Designing a helical minibinder against ZapB

A lone tyrosine stands among the leucines, isoleucines and valines of a mostly helical site, bordered by charged residues, on the cell division protein ZapB from Muribaculaceae. Every structure and binding effect described here was computed by a predictive model, not measured.

The target sequence: MASDLQQTLERVSRKTLHLTERYNAIRQRLEQMRKQLDEREQEIVRLQAEVERLSLENDYLKVVTTAHHSRADVERSRAVISRLVRQIDRCINELNE

The starting binder, 73 residues long: SIQRELERTIRRSERLMRAFERALRRAERGGSDDSEIARIRAKIARLLALRAILRGLLRIVREREREEERERE

Predicted starting complex, target first:
Amino acid sequence: MASDLQQTLERVSRKTLHLTERYNAIRQRLEQMRKQLDEREQEIVRLQAEVERLSLENDYLKVVTTAHHSRADVERSRAVISRLVRQIDRCINELNE
Amino acid sequence: SIQRELERTIRRSERLMRAFERALRRAERGGSDDSEIARIRAKIARLLALRAILRGLLRIVREREREEERERE
């Protein structure tokens, strides 16, 4: 009778230990995945800023290289310049936040 | 006009630059951590690049306006 109770308690103890080990493993994997997600989100933000910078510089260089051309180029240049100014204005607003 | 829009945006960028420079001086005097100082410096660097583009565009627009005025005369 006392031996049966002791065997039952030993089984419960082993199952509890295994469950605790599984819980801790799952928790560690979750934390690692959260850290990886944070790292990828930060890299996305960095890459988006780099794409923005390169796009602005490319469009500016296009304006510089076309500034000496025909009357049709003048109208296209005005549209590109207006778009650049609005985009730069948005970038400035984002910096102010 | 595009010229006036450029002038307004440049003035805004100059005001913001002065604000960032003041914030940097306060952070340096106040002993803020290196991470905060680096963030302020990154904002200044990005604003400098934007301001350079705006000034280049304004030069182009002003030169074009002078050419158009000469053609009308």
């Amino acid at each position: 009778m006392a031996s049966d109770l002791q065997q039952t308690l030993e089984r419960v103890s082993r199952k509890t230990l295994h469950l605790t080990e599984r819980y801790n493993a799952i928790r560690q994997r979750l934390e690692q995945m959260r850290k990886q997600l944070d790292e990828r989100e930060q890299e996305i933000v960095r890459l988006q800023a780099e794409v923005e910078r390169l796009s602005l510089e490319n469009d500016y260089l296009k304006v510089v290289t076309t500034a000496h051309h025909s009357r049709a180029d003048v109208e296209r240049s005005r549209a590109v310049i207006s778009r650049l100014v609005r985009q730069i204005d948005r970038c400035i607003n984002e910096l102010n936040e | 006009s595009i010229q006036r829009e450029l002038e307004r945006t440049i003035r805004r960028s100059e005001r913001l630059m002065r604000a960032f420079e003041r914030a940097l001086r306060r952070a340096e005097r106040g002993g803020s951590d290196d991470s905060e100082i680096a963030r302020i410096r990154a904002k200044i660097a990005r604003l400098l690049a934007l301001r350079a583009i705006l000034r280049g565009l304004l030069r182009i627009v002003r030169e074009r306006e002078r050419e158009e005025e000469r053609e009308r005369e």

The binder laid two helices against this site. Each mutant was built on and compared with the best design so far, called the template.

The first mutant combined threonine 9 to tryptophan, phenylalanine 20 to glutamate and leucine 57 to isoleucine, for a large predicted loss of affinity. Thr9 had only grazed the target, but Phe20 had rested on its Leu95, and Leu57 on its Tyr60, Val63, Ile81 and Leu84. No reliable complex emerged, and no single replacement could be blamed.

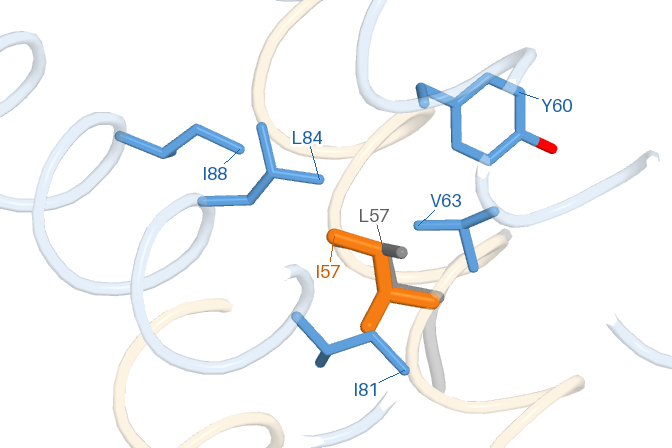
Leucine 57 to isoleucine, overlaid on the template's pose near the target's Tyr60, Val63, Ile81, Leu84 and Ile88, with the old side chain gray, the new orange and target residues blue. Throughout, dashed lines are the polar contacts of just the one model drawn; only those that persist from model to model count as bonds in the text.

Modelling glycine 56 to isoleucine suggested much poorer binding. The glycine had just brushed the target's Tyr60, and the mutant could not be placed with confidence. A branched side chain probably had no room beside the ring.

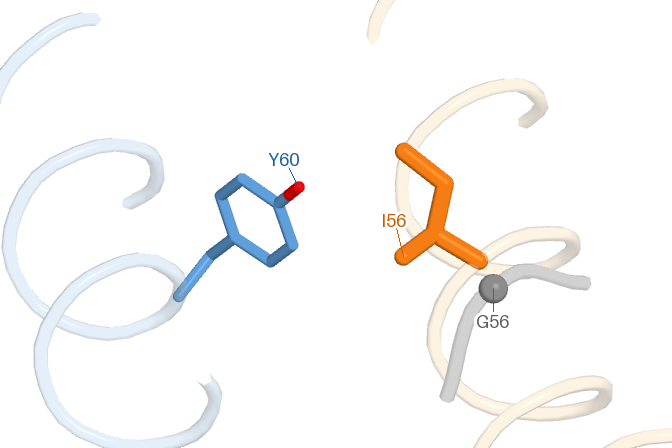
Glycine 56 to isoleucine, beside the target's Tyr60.

The arginine 12 to leucine mutant was expected to lose much of its affinity, and its placement was uncertain. Arg12 had formed a salt bridge with the target's Asp89 and a hydrogen bond to its Asn93. A leucine side chain can supply neither.

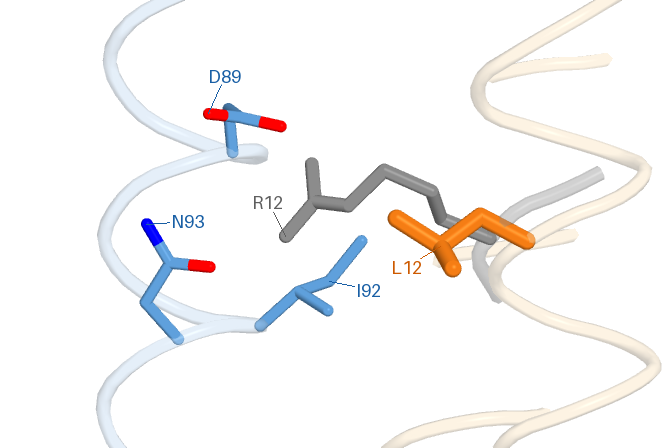
Arginine 12 to leucine, overlaid on the template's pose near the target's Asp89, Ile92 and Asn93.

Arginine 12 to aspartate, leucine 47 to isoleucine and leucine 57 to methionine together brought a large predicted loss, without a dependable pose. The target's Asp89 may have repelled the aspartate, but the binder's Leu47, against target Leu95, and its Leu57, against the Tyr60 patch, had also changed.

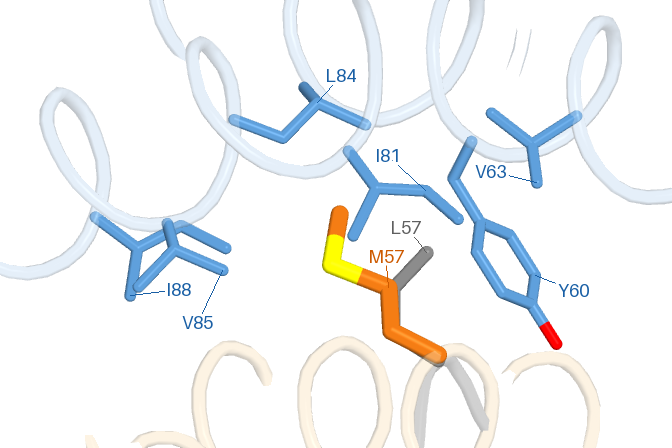
Leucine 57 to methionine, overlaid on the template's pose near the target's Tyr60, Val63, Ile81, Leu84, Val85 and Ile88.

For alanine 49 to glutamine, the calculation suggested better binding. Alanine had made no lasting contact, whereas glutamine lay against the target's Arg53 and hydrogen-bonded to its backbone. The longer, polar side chain apparently extended the interface, and this mutant became the template.

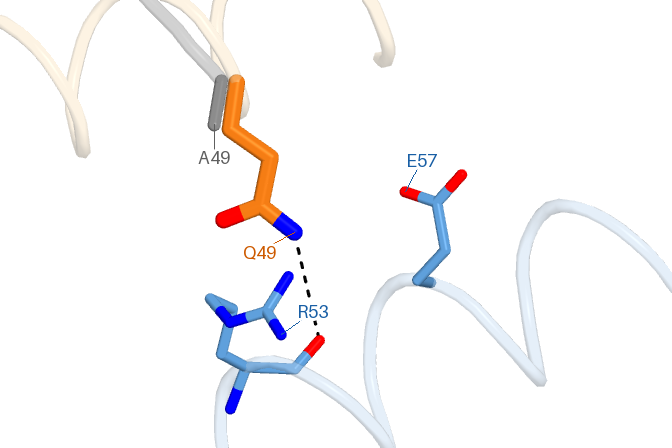
Alanine 49 to glutamine, near the target's Arg53 and Glu57.

The leucine 16 to glutamine mutant was predicted to lose affinity. Packing against the target's Asn96 gave way to a hydrogen bond with it, and the binder's Leu47 picked up target Ile92. A new hydrogen bond need not repay lost packing, perhaps because polar groups must first shed water.

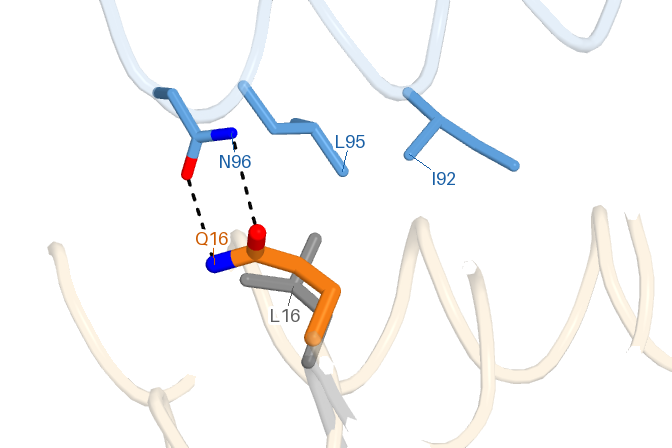
Leucine 16 to glutamine, near the target's Ile92, Leu95 and Asn96.

Arginine 12 to lysine left predicted affinity about level. Like arginine, lysine paired with the target's Asp89, lay on Ile92 and hydrogen-bonded to Asn93. Given the leucine result, a long, positive side chain seemed to be what mattered. The template kept arginine.

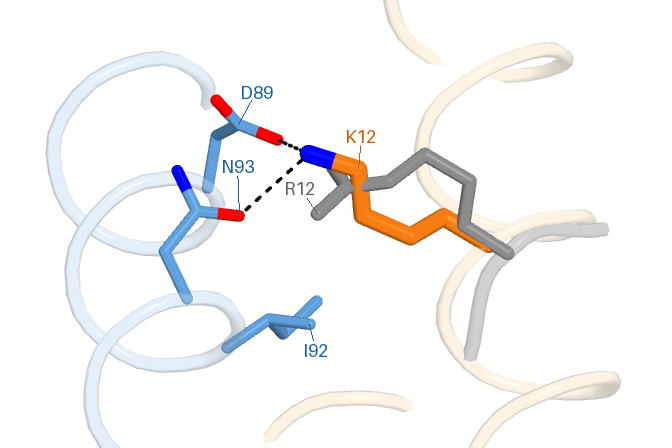
Arginine 12 to lysine, near the target's Asp89, Ile92 and Asn93.

Modelling arginine 46 to glutamine pointed to far poorer binding, with no trustworthy pose. Arg46 had lain against the target's Arg53 and Leu95 and, in the starting design, formed a salt bridge with its Glu52. Glutamine may have lacked the reach, the charge or both.

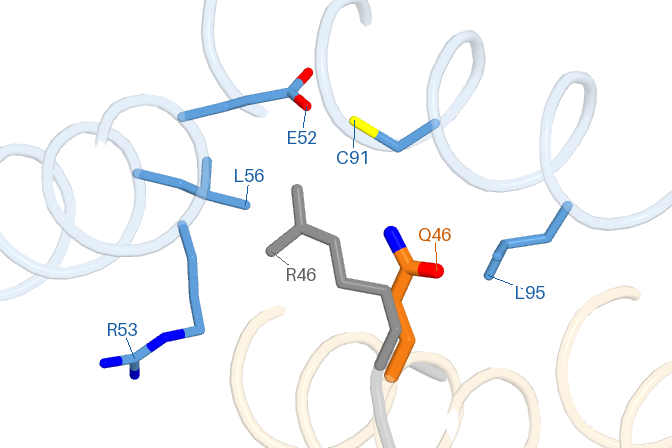
Arginine 46 to glutamine, overlaid on the template's pose near the target's Glu52, Arg53, Leu56, Cys91 and Leu95.

The arginine 59 to lysine mutant was expected to keep roughly the template's affinity. Neither side chain touched the target consistently, and the charge was preserved. The replacement was not retained.

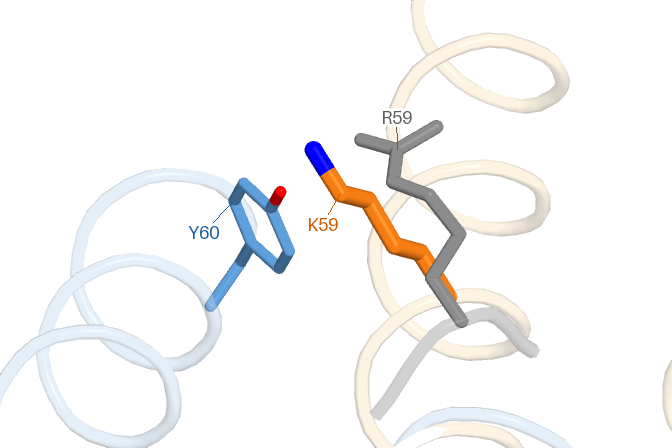
Arginine 59 to lysine, with the target's Tyr60.

Leucine 54 to isoleucine gave a large predicted loss. Both isomers packed against the target's Ile88, and the only contact lost was between the binder's Ile2 and target Ser82. That hardly explained the size of the effect, although branching nearer the backbone may have spoiled the fit.

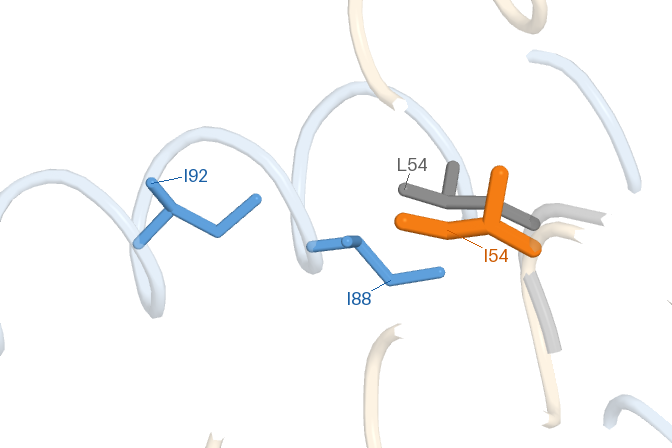
Leucine 54 to isoleucine, near the target's Ile88 and Ile92.

For leucine 54 to phenylalanine, the model suggested poorer binding. The ring reached the target's Leu84 and Val85 as well as Ile88, but the binder shifted. Its Thr9 and Arg12 found new packing, while Ile2 left target Ser82, Leu6 left target Val85, and Arg12 lost its hydrogen bond to target Asn93. Position 54 seemed to need leucine's particular shape.

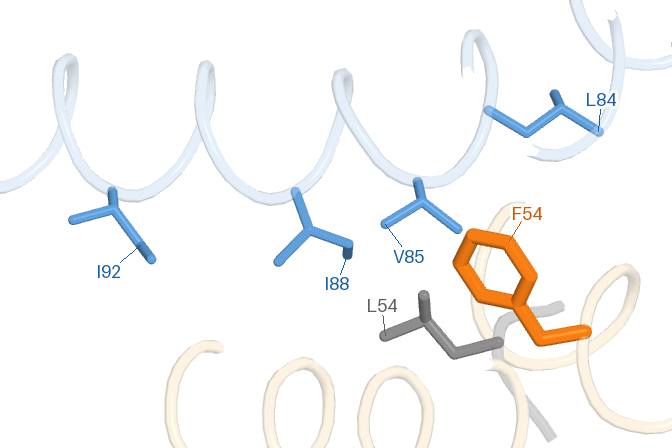
Leucine 54 to phenylalanine, near the target's Leu84, Val85, Ile88 and Ile92.

The valine 61 to leucine mutant was predicted to hold about the same affinity. Either residue rested on the target's Ile81, so the extra carbon appeared tolerated but unrewarded. Valine stayed.

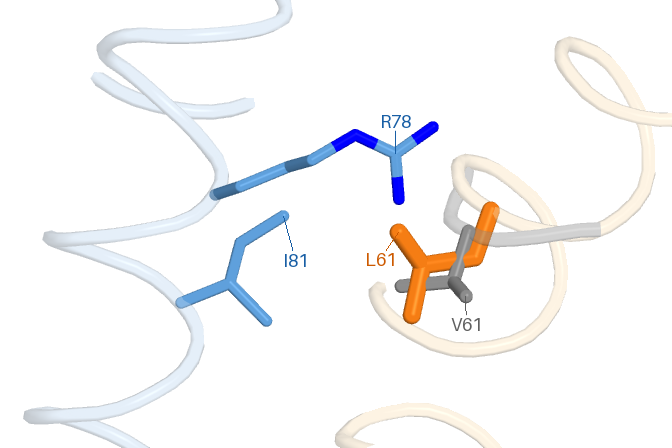
Valine 61 to leucine, near the target's Arg78 and Ile81.

Glutamate 5 to aspartate, arginine 46 to alanine and leucine 57 to glutamine jointly produced a large predicted loss and no credible complex. Glu5 had scarcely met the target's Val85. More plausible causes, not separable here, were removing Arg46's packing on target Arg53 and Leu95, and putting an amide against target Tyr60, Ile81 and Leu84.

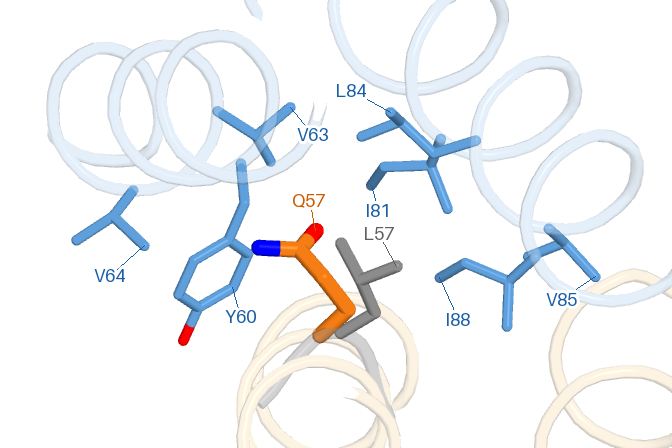
Leucine 57 to glutamine, overlaid on the template's pose near the target's Tyr60, Val63, Val64, Ile81, Leu84, Val85 and Ile88.

Modelling arginine 64 to glutamine indicated better binding. Glutamine preserved the packing on the target's Val74 and the hydrogen bond to its Ser77, and added packing and a hydrogen bond with its Arg78. A neutral amide probably suited that positive neighbor better than another arginine did. This became the template.

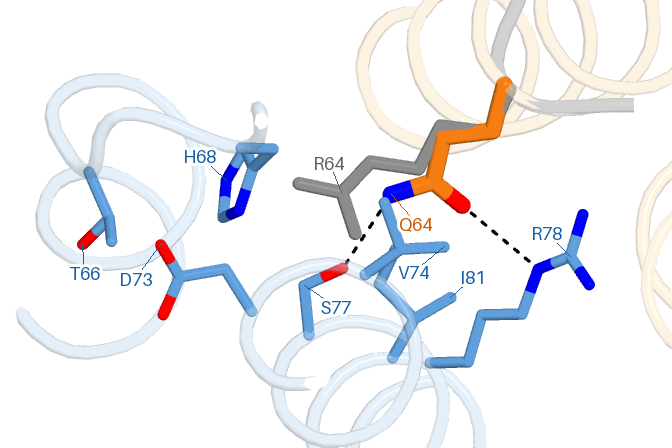
Arginine 64 to glutamine, near the target's Val74, Ser77 and Arg78.

The mutant carrying isoleucine 2 to leucine, alanine 52 to arginine and glutamate 65 to aspartate was expected to gain affinity. Leu2 touched the target's Ile81 in addition to Arg78 and Ser82, and Asp65 maintained the salt bridge to that arginine. Where alanine had made no steady contact, Arg52 paired with target Glu57, which also accepted a hydrogen bond from the binder's Gln49. All three replacements entered the template, their separate contributions unknown.

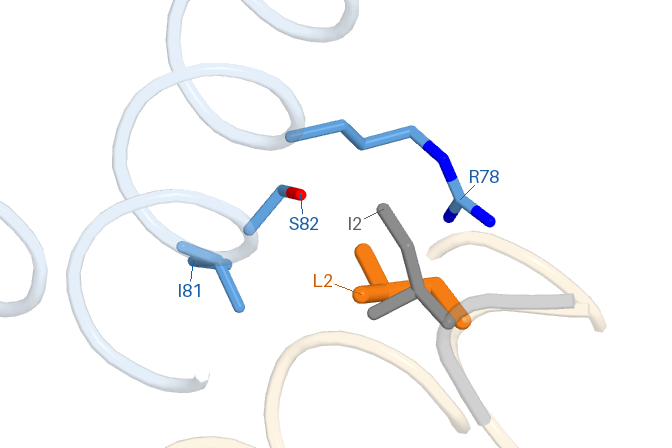
Isoleucine 2 to leucine, near the target's Arg78, Ile81 and Ser82.

Leucine 6 to arginine led to a large predicted loss, and the model could not settle on a pose. Leu6 had covered the target's Val85, a hydrophobic surface that presumably could not accommodate a long, charged side chain.

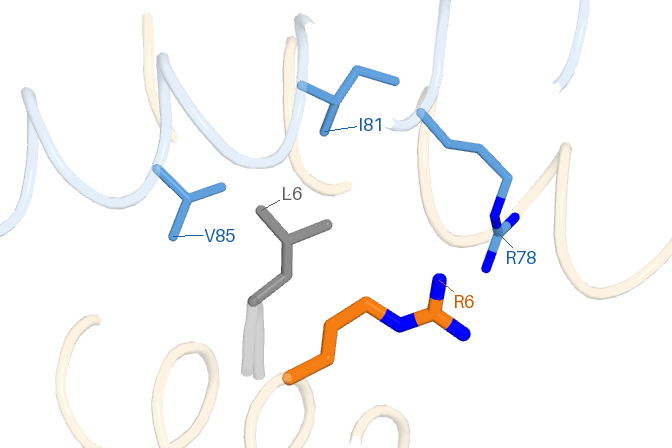
Leucine 6 to arginine, overlaid on the template's pose near the target's Arg78, Ile81 and Val85.

For glycine 56 to alanine, the calculation suggested poorer binding. The new methyl group packed on the target's Tyr60, but the binder's Leu57 lost that ring, and a new salt bridge from binder Glu71 to target Arg71 did not compensate. As isoleucine had fared worse still, the tyrosine seemed to need the space glycine left.

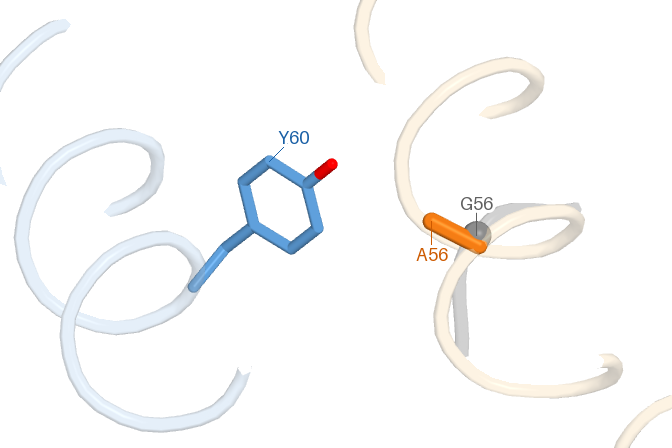
Glycine 56 to alanine, beside the target's Tyr60.

The best design therefore carried Leu2, Gln49, Arg52, Gln64 and Asp65. Its interface was modelled with confidence, and it was predicted to bind far better than the starting binder.

Its sequence: SLQRELERTIRRSERLMRAFERALRRAERGGSDDSEIARIRAKIARLLQLRRILRGLLRIVREQDREEERERE

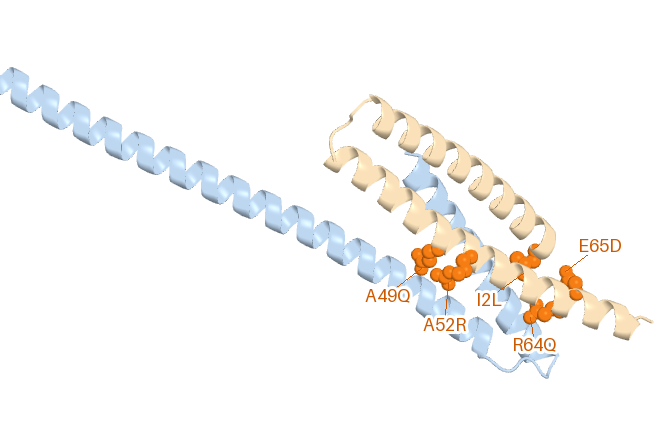
The final complex, with the target pale blue, the binder pale orange and side chains differing from the start as orange spheres.

Overall, the predictions favored a close-fitting hydrophobic core on the binder: Leu6 on the target's Val85, Leu54 on its Ile88, and Leu16 against its Asn96, with glycine at 56 leaving room for its Tyr60. The binder's Phe20, Leu47, Leu50, Ile53 and Leu57 completed this surface, though none was tested alone. Valine or leucine served at 61.

Around that core, the predictions favored arginine or lysine at 12 for the target's Asp89 and Asn93, arginine at 46 near its Glu52 and Leu95, and glutamines at 49 and 64 for its Arg53 and Arg78. The binder's Leu2, Arg52 and Asp65 were supported only as a group. The predictions weighed against removing the positive charge at 12 or 46, adding bulk at 56, reshaping Leu54, and introducing a charge at 6 or an amide at 16.